The target is phosphoribosyl-AMP cyclohydrolase from Calditrichota bacterium.

Target sequence: MSFLRKKKHGSNGHGARQGSGEFVLDDEHQVVLNSRGLVPVVLQDIISDEVLHLGYMDRWALNSTLEEKTVYYYRRSSGRLEKFGEKKGLEYEVKSIKLDRSRRSILMKVLSRDESTVIESSFIHEIEVLTER

Starting minibinder sequence: QSPQEEVEKEYKGMTLEQYVDYLISKLPEFPTKTEKKVALYSAMSLTMMHNQDGLISAEEADALFAKLEAALAEVEQ

In silico complex, binder last:
Amino acid sequence: MSFLRKKKHGSNGHGARQGSGEFVLDDEHQVVLNSRGLVPVVLQDIISDEVLHLGYMDRWALNSTLEEKTVYYYRRSSGRLEKFGEKKGLEYEVKSIKLDRSRRSILMKVLSRDESTVIESSFIHEIEVLTER
Amino acid sequence: QSPQEEVEKEYKGMTLEQYVDYLISKLPEFPTKTEKKVALYSAMSLTMMHNQDGLISAEEADALFAKLEAALAEVEQ
């Protein structure tokens, strides 16, 4: 059964050799992959609203994410798909998917399947923003 | 150690074609249909990267995608 309401399997399966182009999410929505076949994806914890990560998905990371209902990213350094949180033994269930206005980026709201573990944002380097002198 | 992790460790000593053939030969060891599909998707992603970086030709990439797509179709049956 499809993770999304309606699935257009043929559009994403056989057209995949190009890398770039569109990835169909449902009957009414598609995302535009860039010239390297990637789309930026923001992960946000659905409970705390904390932004956890900004990463990239190719069409196969998107396929894997939708198939397993857990987050896979494309890792540029290895060219391999990696499950987000795997090194900490965590899995993140995808609870909602939104596209930006131009359909060139994705916001995924996610829920950790283990509430006892502290979720670390990858945004760890804080820069002071001066608001007065 | 998962079957996916074992296959990925072997990659260092192989050409991409050898790796794809090896991965396909190891699919029966993957415990679920979903894990088989994700492993095949990962190999498709790797194949695209090699083609985009000029490490294999378009013809070589097409041949590898054909193998991977055939394996995926078989898993989905």

All structures and effects on binding described here are computed, not measured.

Problem. How does D62Y, in helix 4 of the starting binder, affect binding?

Solution. Predicted binding is essentially unchanged, so the starting design remains the incumbent, the best so far. The pose shifts, and binder positions 62 and 69 both lose salt bridges to target R17, while binder Y41 gains packing on target E67. Those bridges appear dispensable.

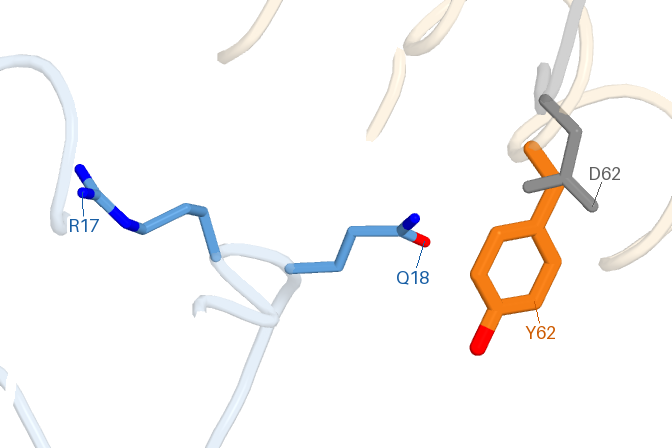
D62Y beside target R17 and Q18, with the old side chain gray, the new one orange and target residues blue. Throughout, dashed lines are the polar contacts of just the one model drawn; only those that persist from model to model count as bonds in the text.

Problem. What does M48I do in helix 3?

Solution. It is predicted to impair binding, and is dropped. Methionine lies against target Q18, G19 and W60, whereas isoleucine touches only W60. The shorter, branched side chain probably lacks the reach.

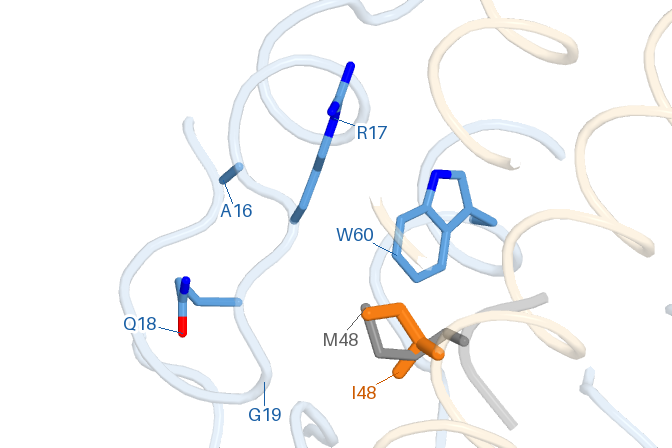
M48I with target Q18, G19 and W60.

Problem. How does M44F+Q52D, both in helix 3, fare?

Solution. This candidate is predicted to diminish binding, and is set aside. In the incumbent, M44 rests on target W60, and Q52 hydrogen-bonds to the backbone of target R36. The candidate has no reliable modelled placement, so neither mutation can be singled out.

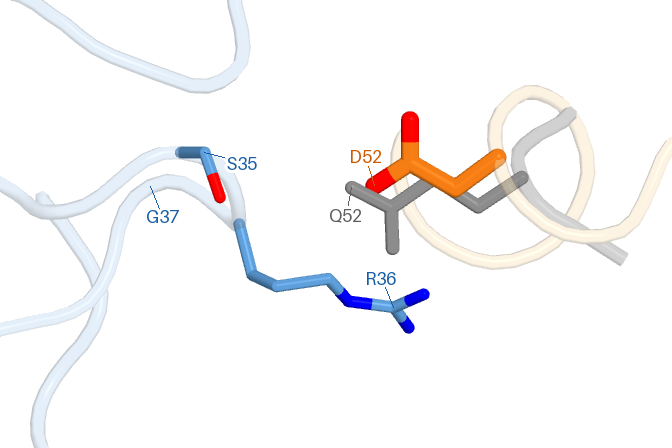
Q52D with target S35, R36 and G37.

Problem. What follows from S45H+F65V, in helices 3 and 4?

Solution. The pair is predicted to impair binding severely, and is discarded. Binder S45 hydrogen-bonds to target D58 and touches W60 and L81, while binder F65 covers target R17 and W60. No dependable complex emerges, and either mutation could be responsible.

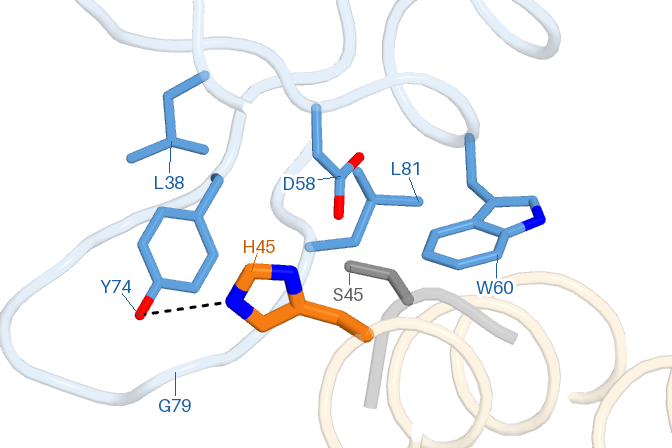
S45H with target D58, W60 and L81.

Problem. What is the effect of Y41W in helix 3?

Solution. Y41W is predicted to improve binding, and the candidate becomes the incumbent. Tryptophan keeps tyrosine's contacts with target W60, N63 and S64 and extends to E67. The broader ring plausibly covers this target helix better, although binder D53 loses its salt bridge to target R36.

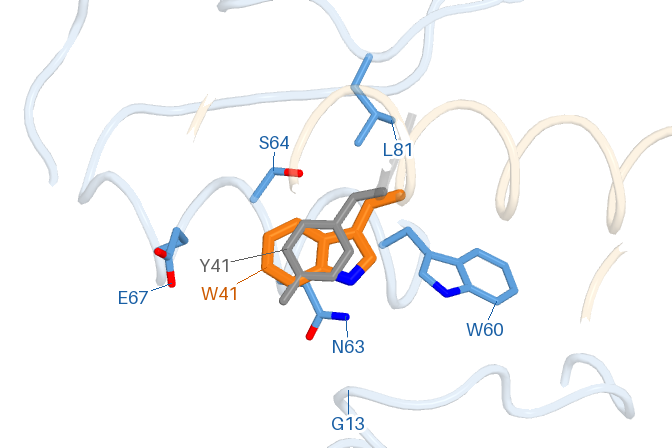
Y41W with target W60, N63, S64 and E67.

Problem. How does S42W+F65E compare with this incumbent?

Solution. It is predicted to diminish binding sharply, and is not kept. Binder S42, in helix 3, hydrogen-bonds to the target backbone at G79 and L81, and binder F65 lies on target R17 and W60. Crowding at the first site or lost aromatic packing at the second could be the cause, but the modelled pose is too uncertain to tell.

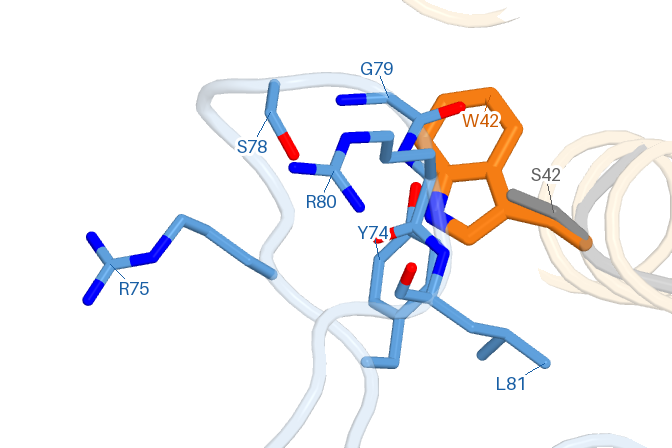
S42W laid onto the earlier pose, with target G79, R80 and L81.

Problem. What happens with E8Y+S45R, in helices 1 and 3?

Solution. Predicted binding holds about level, and the incumbent stays. Binder R45 replaces serine's hydrogen bond to target D58 with a salt bridge and reaches target Y74. Binder Y8 trades a bridge to target R80 for packing on S78 and G79, and binder E5 takes over R80. The pose shifts, costing binder Q52 its backbone hydrogen bond, so gains and losses may cancel.

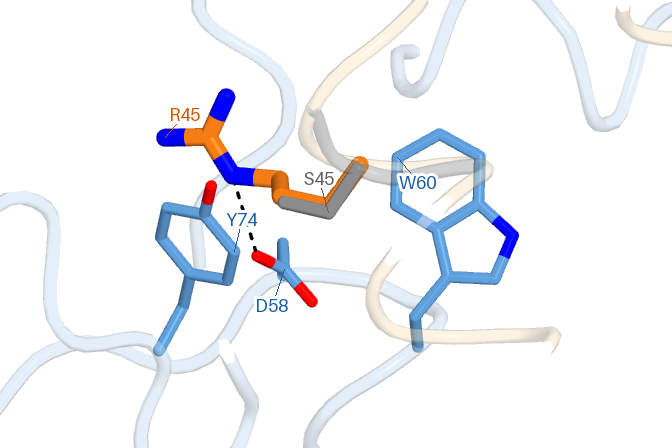
S45R with target D58, W60 and Y74, the old binder laid onto the new pose.

Problem. What does S45V do on its own?

Solution. The mutation is predicted to impair binding greatly, and is dropped. No trustworthy pose results. Valine cannot replace serine's hydrogen bond to target D58, which suggests that this carboxylate needs a polar partner.

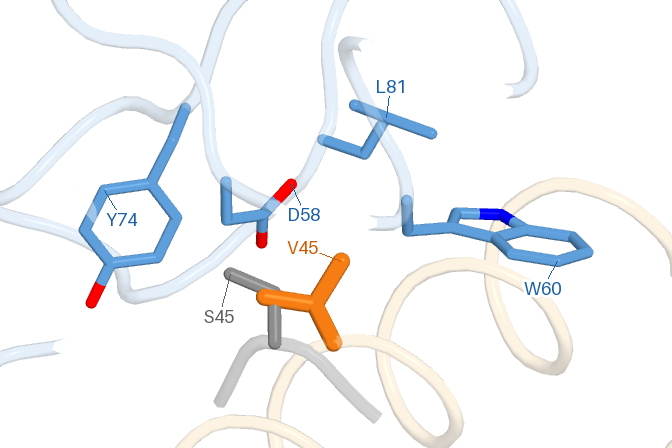
S45V with target D58, W60, Y74 and L81.

Problem. How does E8D+K37S, in helices 1 and 3, fare?

Solution. Together they are predicted to diminish binding drastically, and neither is retained. Binder E8 pairs with target R80, and binder K37 with target E67. Aspartate may be too short, and serine has no charge, but without a reliable pose their effects cannot be separated.

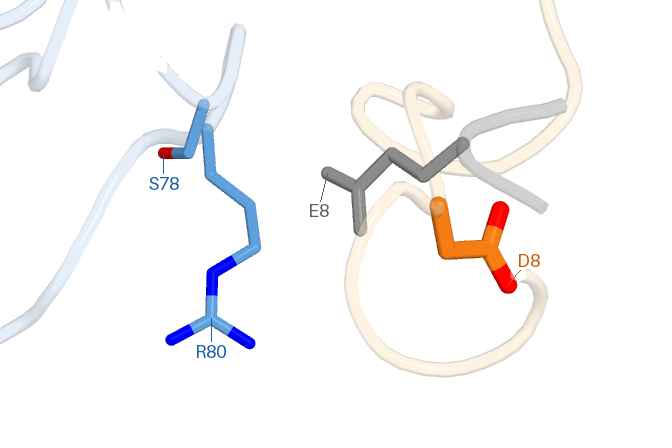
E8D with target S78 and R80.

Problem. What comes of Q52R+D62R?

Solution. This candidate is predicted to impair binding heavily, and is discarded. Binder Q52 hydrogen-bonds to the backbone of target R36, and binder D62 pairs with target R17. Both mutations put arginine near arginine, so repulsion is plausible, though no firm placement confirms it.

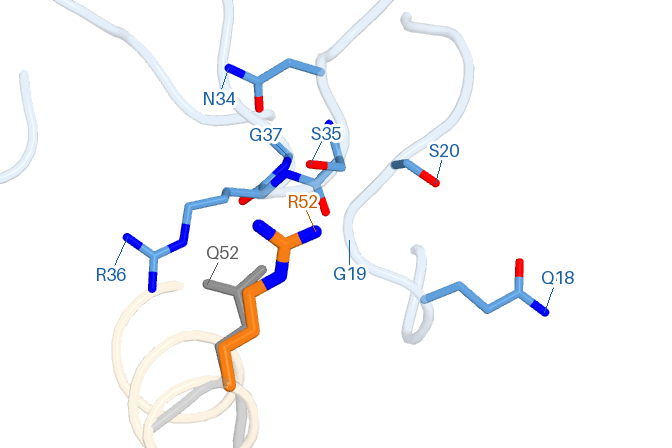
Q52R laid onto the earlier pose, with target S35, R36 and G37.

Problem. What is the effect of S45E?

Solution. It is predicted to diminish binding steeply, so serine stays. The complex cannot be modelled reliably. Replacing the hydrogen-bond donor beside target D58 with another negative charge probably causes repulsion. Size alone is an unlikely explanation, since arginine was accommodated here alongside E8Y.

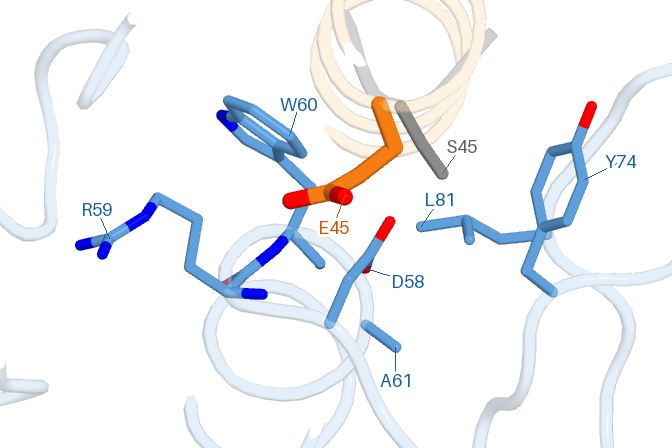
S45E laid onto the earlier pose, with target D58, W60 and Y74.

Problem. How does K37Q+W41Y, both in helix 3, compare?

Solution. The combination is predicted to impair binding severely, and is set aside. Both incumbent residues contact target E67, K37 through a salt bridge, and the candidate has no dependable pose. It differs from the starting design, which does dock, only by K37Q, suggesting that lysine's charge matters.

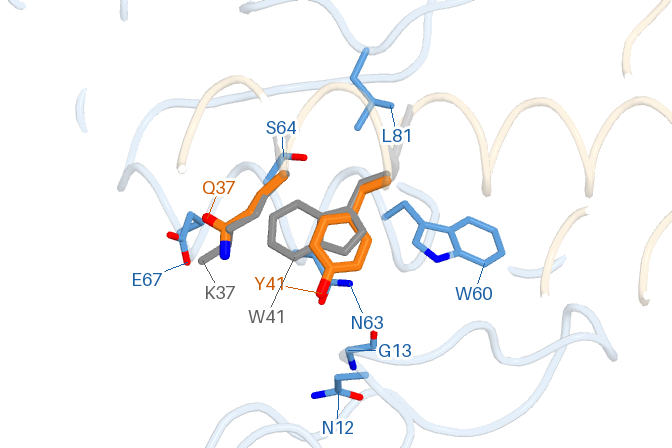
K37Q+W41Y laid onto the earlier pose, with target W60, N63, S64 and E67.

Problem. What does M49Y do in helix 3?

Solution. It is predicted to boost binding greatly, and joins Y41W in the incumbent. Tyrosine touches the same target residues as methionine, Y74 and R76, perhaps fitting better against an aromatic ring and a flat guanidinium group. Binder M48 gains packing on target D58 and binder Q52 a hydrogen bond to target R36, while binder S45 leaves target W60. These contacts only partly explain so large a change.

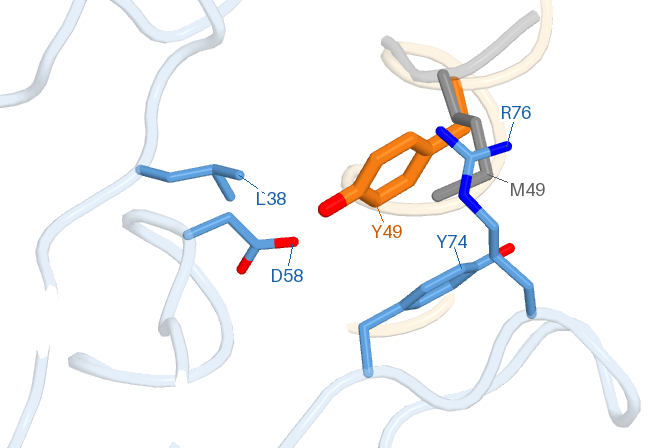
M49Y with target D58, Y74 and R76.

Problem. What follows from M44Y+F65A?

Solution. The pair is predicted to diminish binding, and is dropped. Binder Y44 keeps target W60 and adds H14, but binder A65 loses W60 and only grazes target G15. The newly gained contacts of binder M48 and Q52 also vanish. Uncovering W60 may contribute, though neither mutation is tested alone.

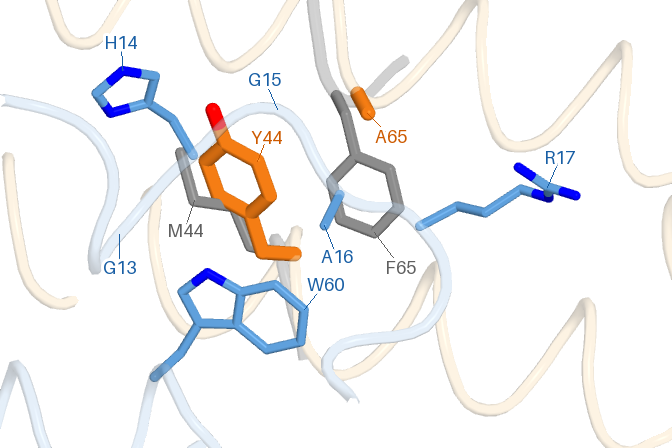
M44Y+F65A with target H14, G15 and W60.

Problem. How does T34K, in helix 3, affect binding?

Solution. The prediction barely moves, and threonine stays. It hydrogen-bonds to target E67 and touches E68, whereas lysine merely rests against E67. A positive charge near these acids forms no salt bridge here.

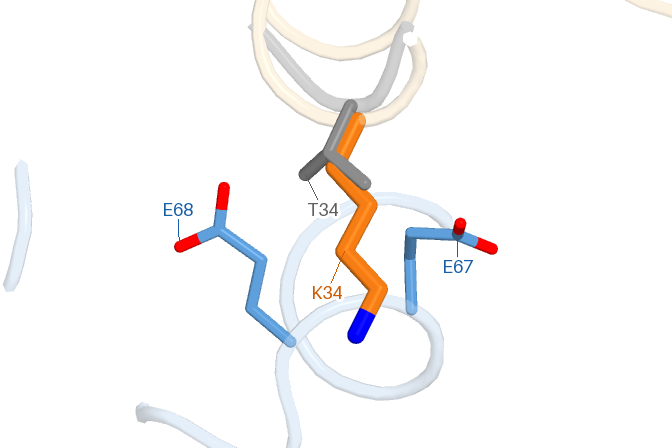
T34K with target E67 and E68.

Problem. What happens with Y49R?

Solution. Y49R is predicted to impair binding, so tyrosine is retained. Arginine keeps target Y74 and forms a salt bridge to D58, but loses R76 and approaches the like charge of R36. The pose shifts, and binder M48 and Q52 lose their added contacts. This arginine-flanked site seems to prefer a neutral ring.

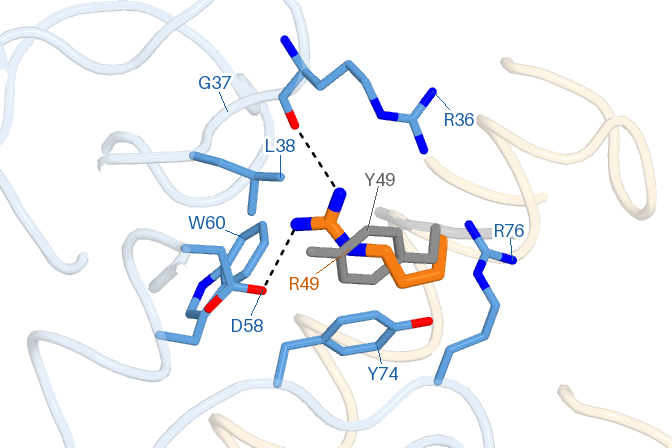
Y49R with target R36, D58, Y74 and R76.

Problem. What is the effect of W41R?

Solution. Predicted binding is about the same, and the incumbent stands. Arginine still lies along target W60 and N63, while hydrogen-bonding to S64 and forming a salt bridge with E67. These polar contacts may offset the lost ring.

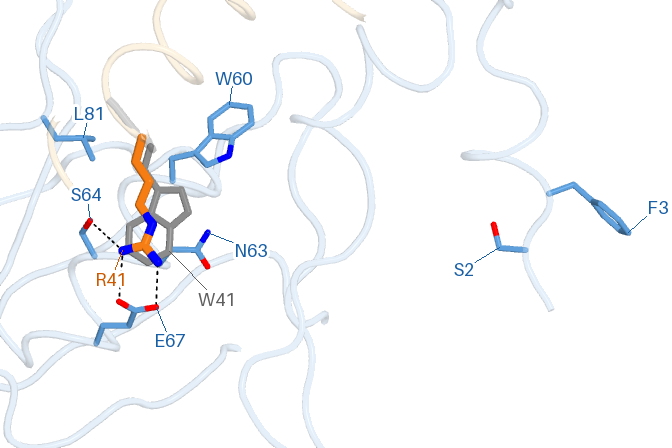
W41R with target W60, N63, S64 and E67.

Problem. How does V7I+V38I, in helices 1 and 3, fare?

Solution. The candidate is predicted to improve binding, and becomes the incumbent. Binder position 7 has no persistent target contact before or after. At position 38, valine touches only target Y72, while isoleucine also reaches S64 and E68. Fuller packing is a plausible cause, but the pose shifts and a contribution from V7I cannot be excluded.

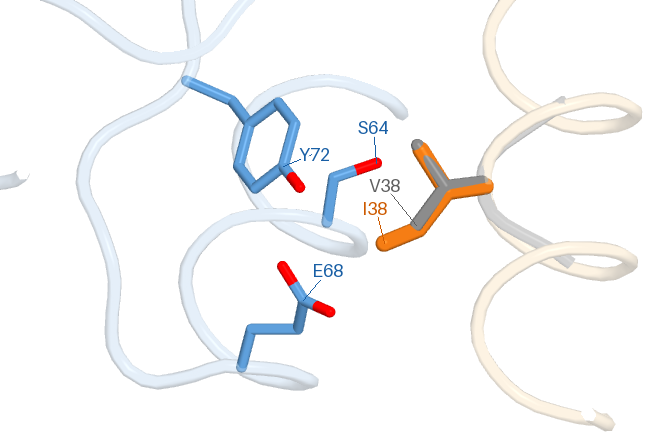
V38I with target S64, E68 and Y72, the old binder laid onto the new pose.

The best design carries V7I+V38I+Y41W+M49Y and is predicted to bind far better than the start.

Final sequence: QSPQEEIEKEYKGMTLEQYVDYLISKLPEFPTKTEKKIALWSAMSLTMYHNQDGLISAEEADALFAKLEAALAEVEQ

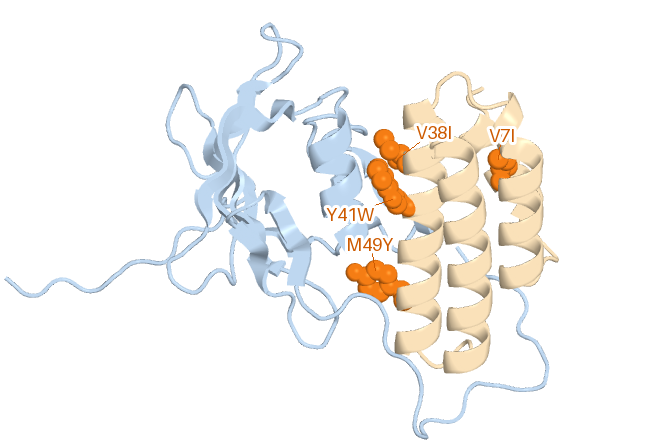
The final complex, with the target pale blue, the binder pale orange and the side chains changed from the start as orange spheres.

The predictions favor an interface carried by binder helix 3. Position 41 suits tryptophan, or about equally arginine, spanning target W60 to E67. Position 49 does best with tyrosine against target Y74 and R76. Isoleucine at 38, tested only with V7I, packs on target S64, E68 and Y72. Binder M44, M48 and F65 surround target W60, and position 48 prefers methionine to isoleucine.

They also favor keeping the polar partners: binder K37 for target E67, S45 for target D58 and, on evidence from paired mutations only, S42 and Q52 for the target backbone. Valine or glutamate at 45 and arginine at 49 are best avoided. A new salt bridge does not by itself raise predicted binding, and the gains come with larger neutral side chains at sites already touching the target.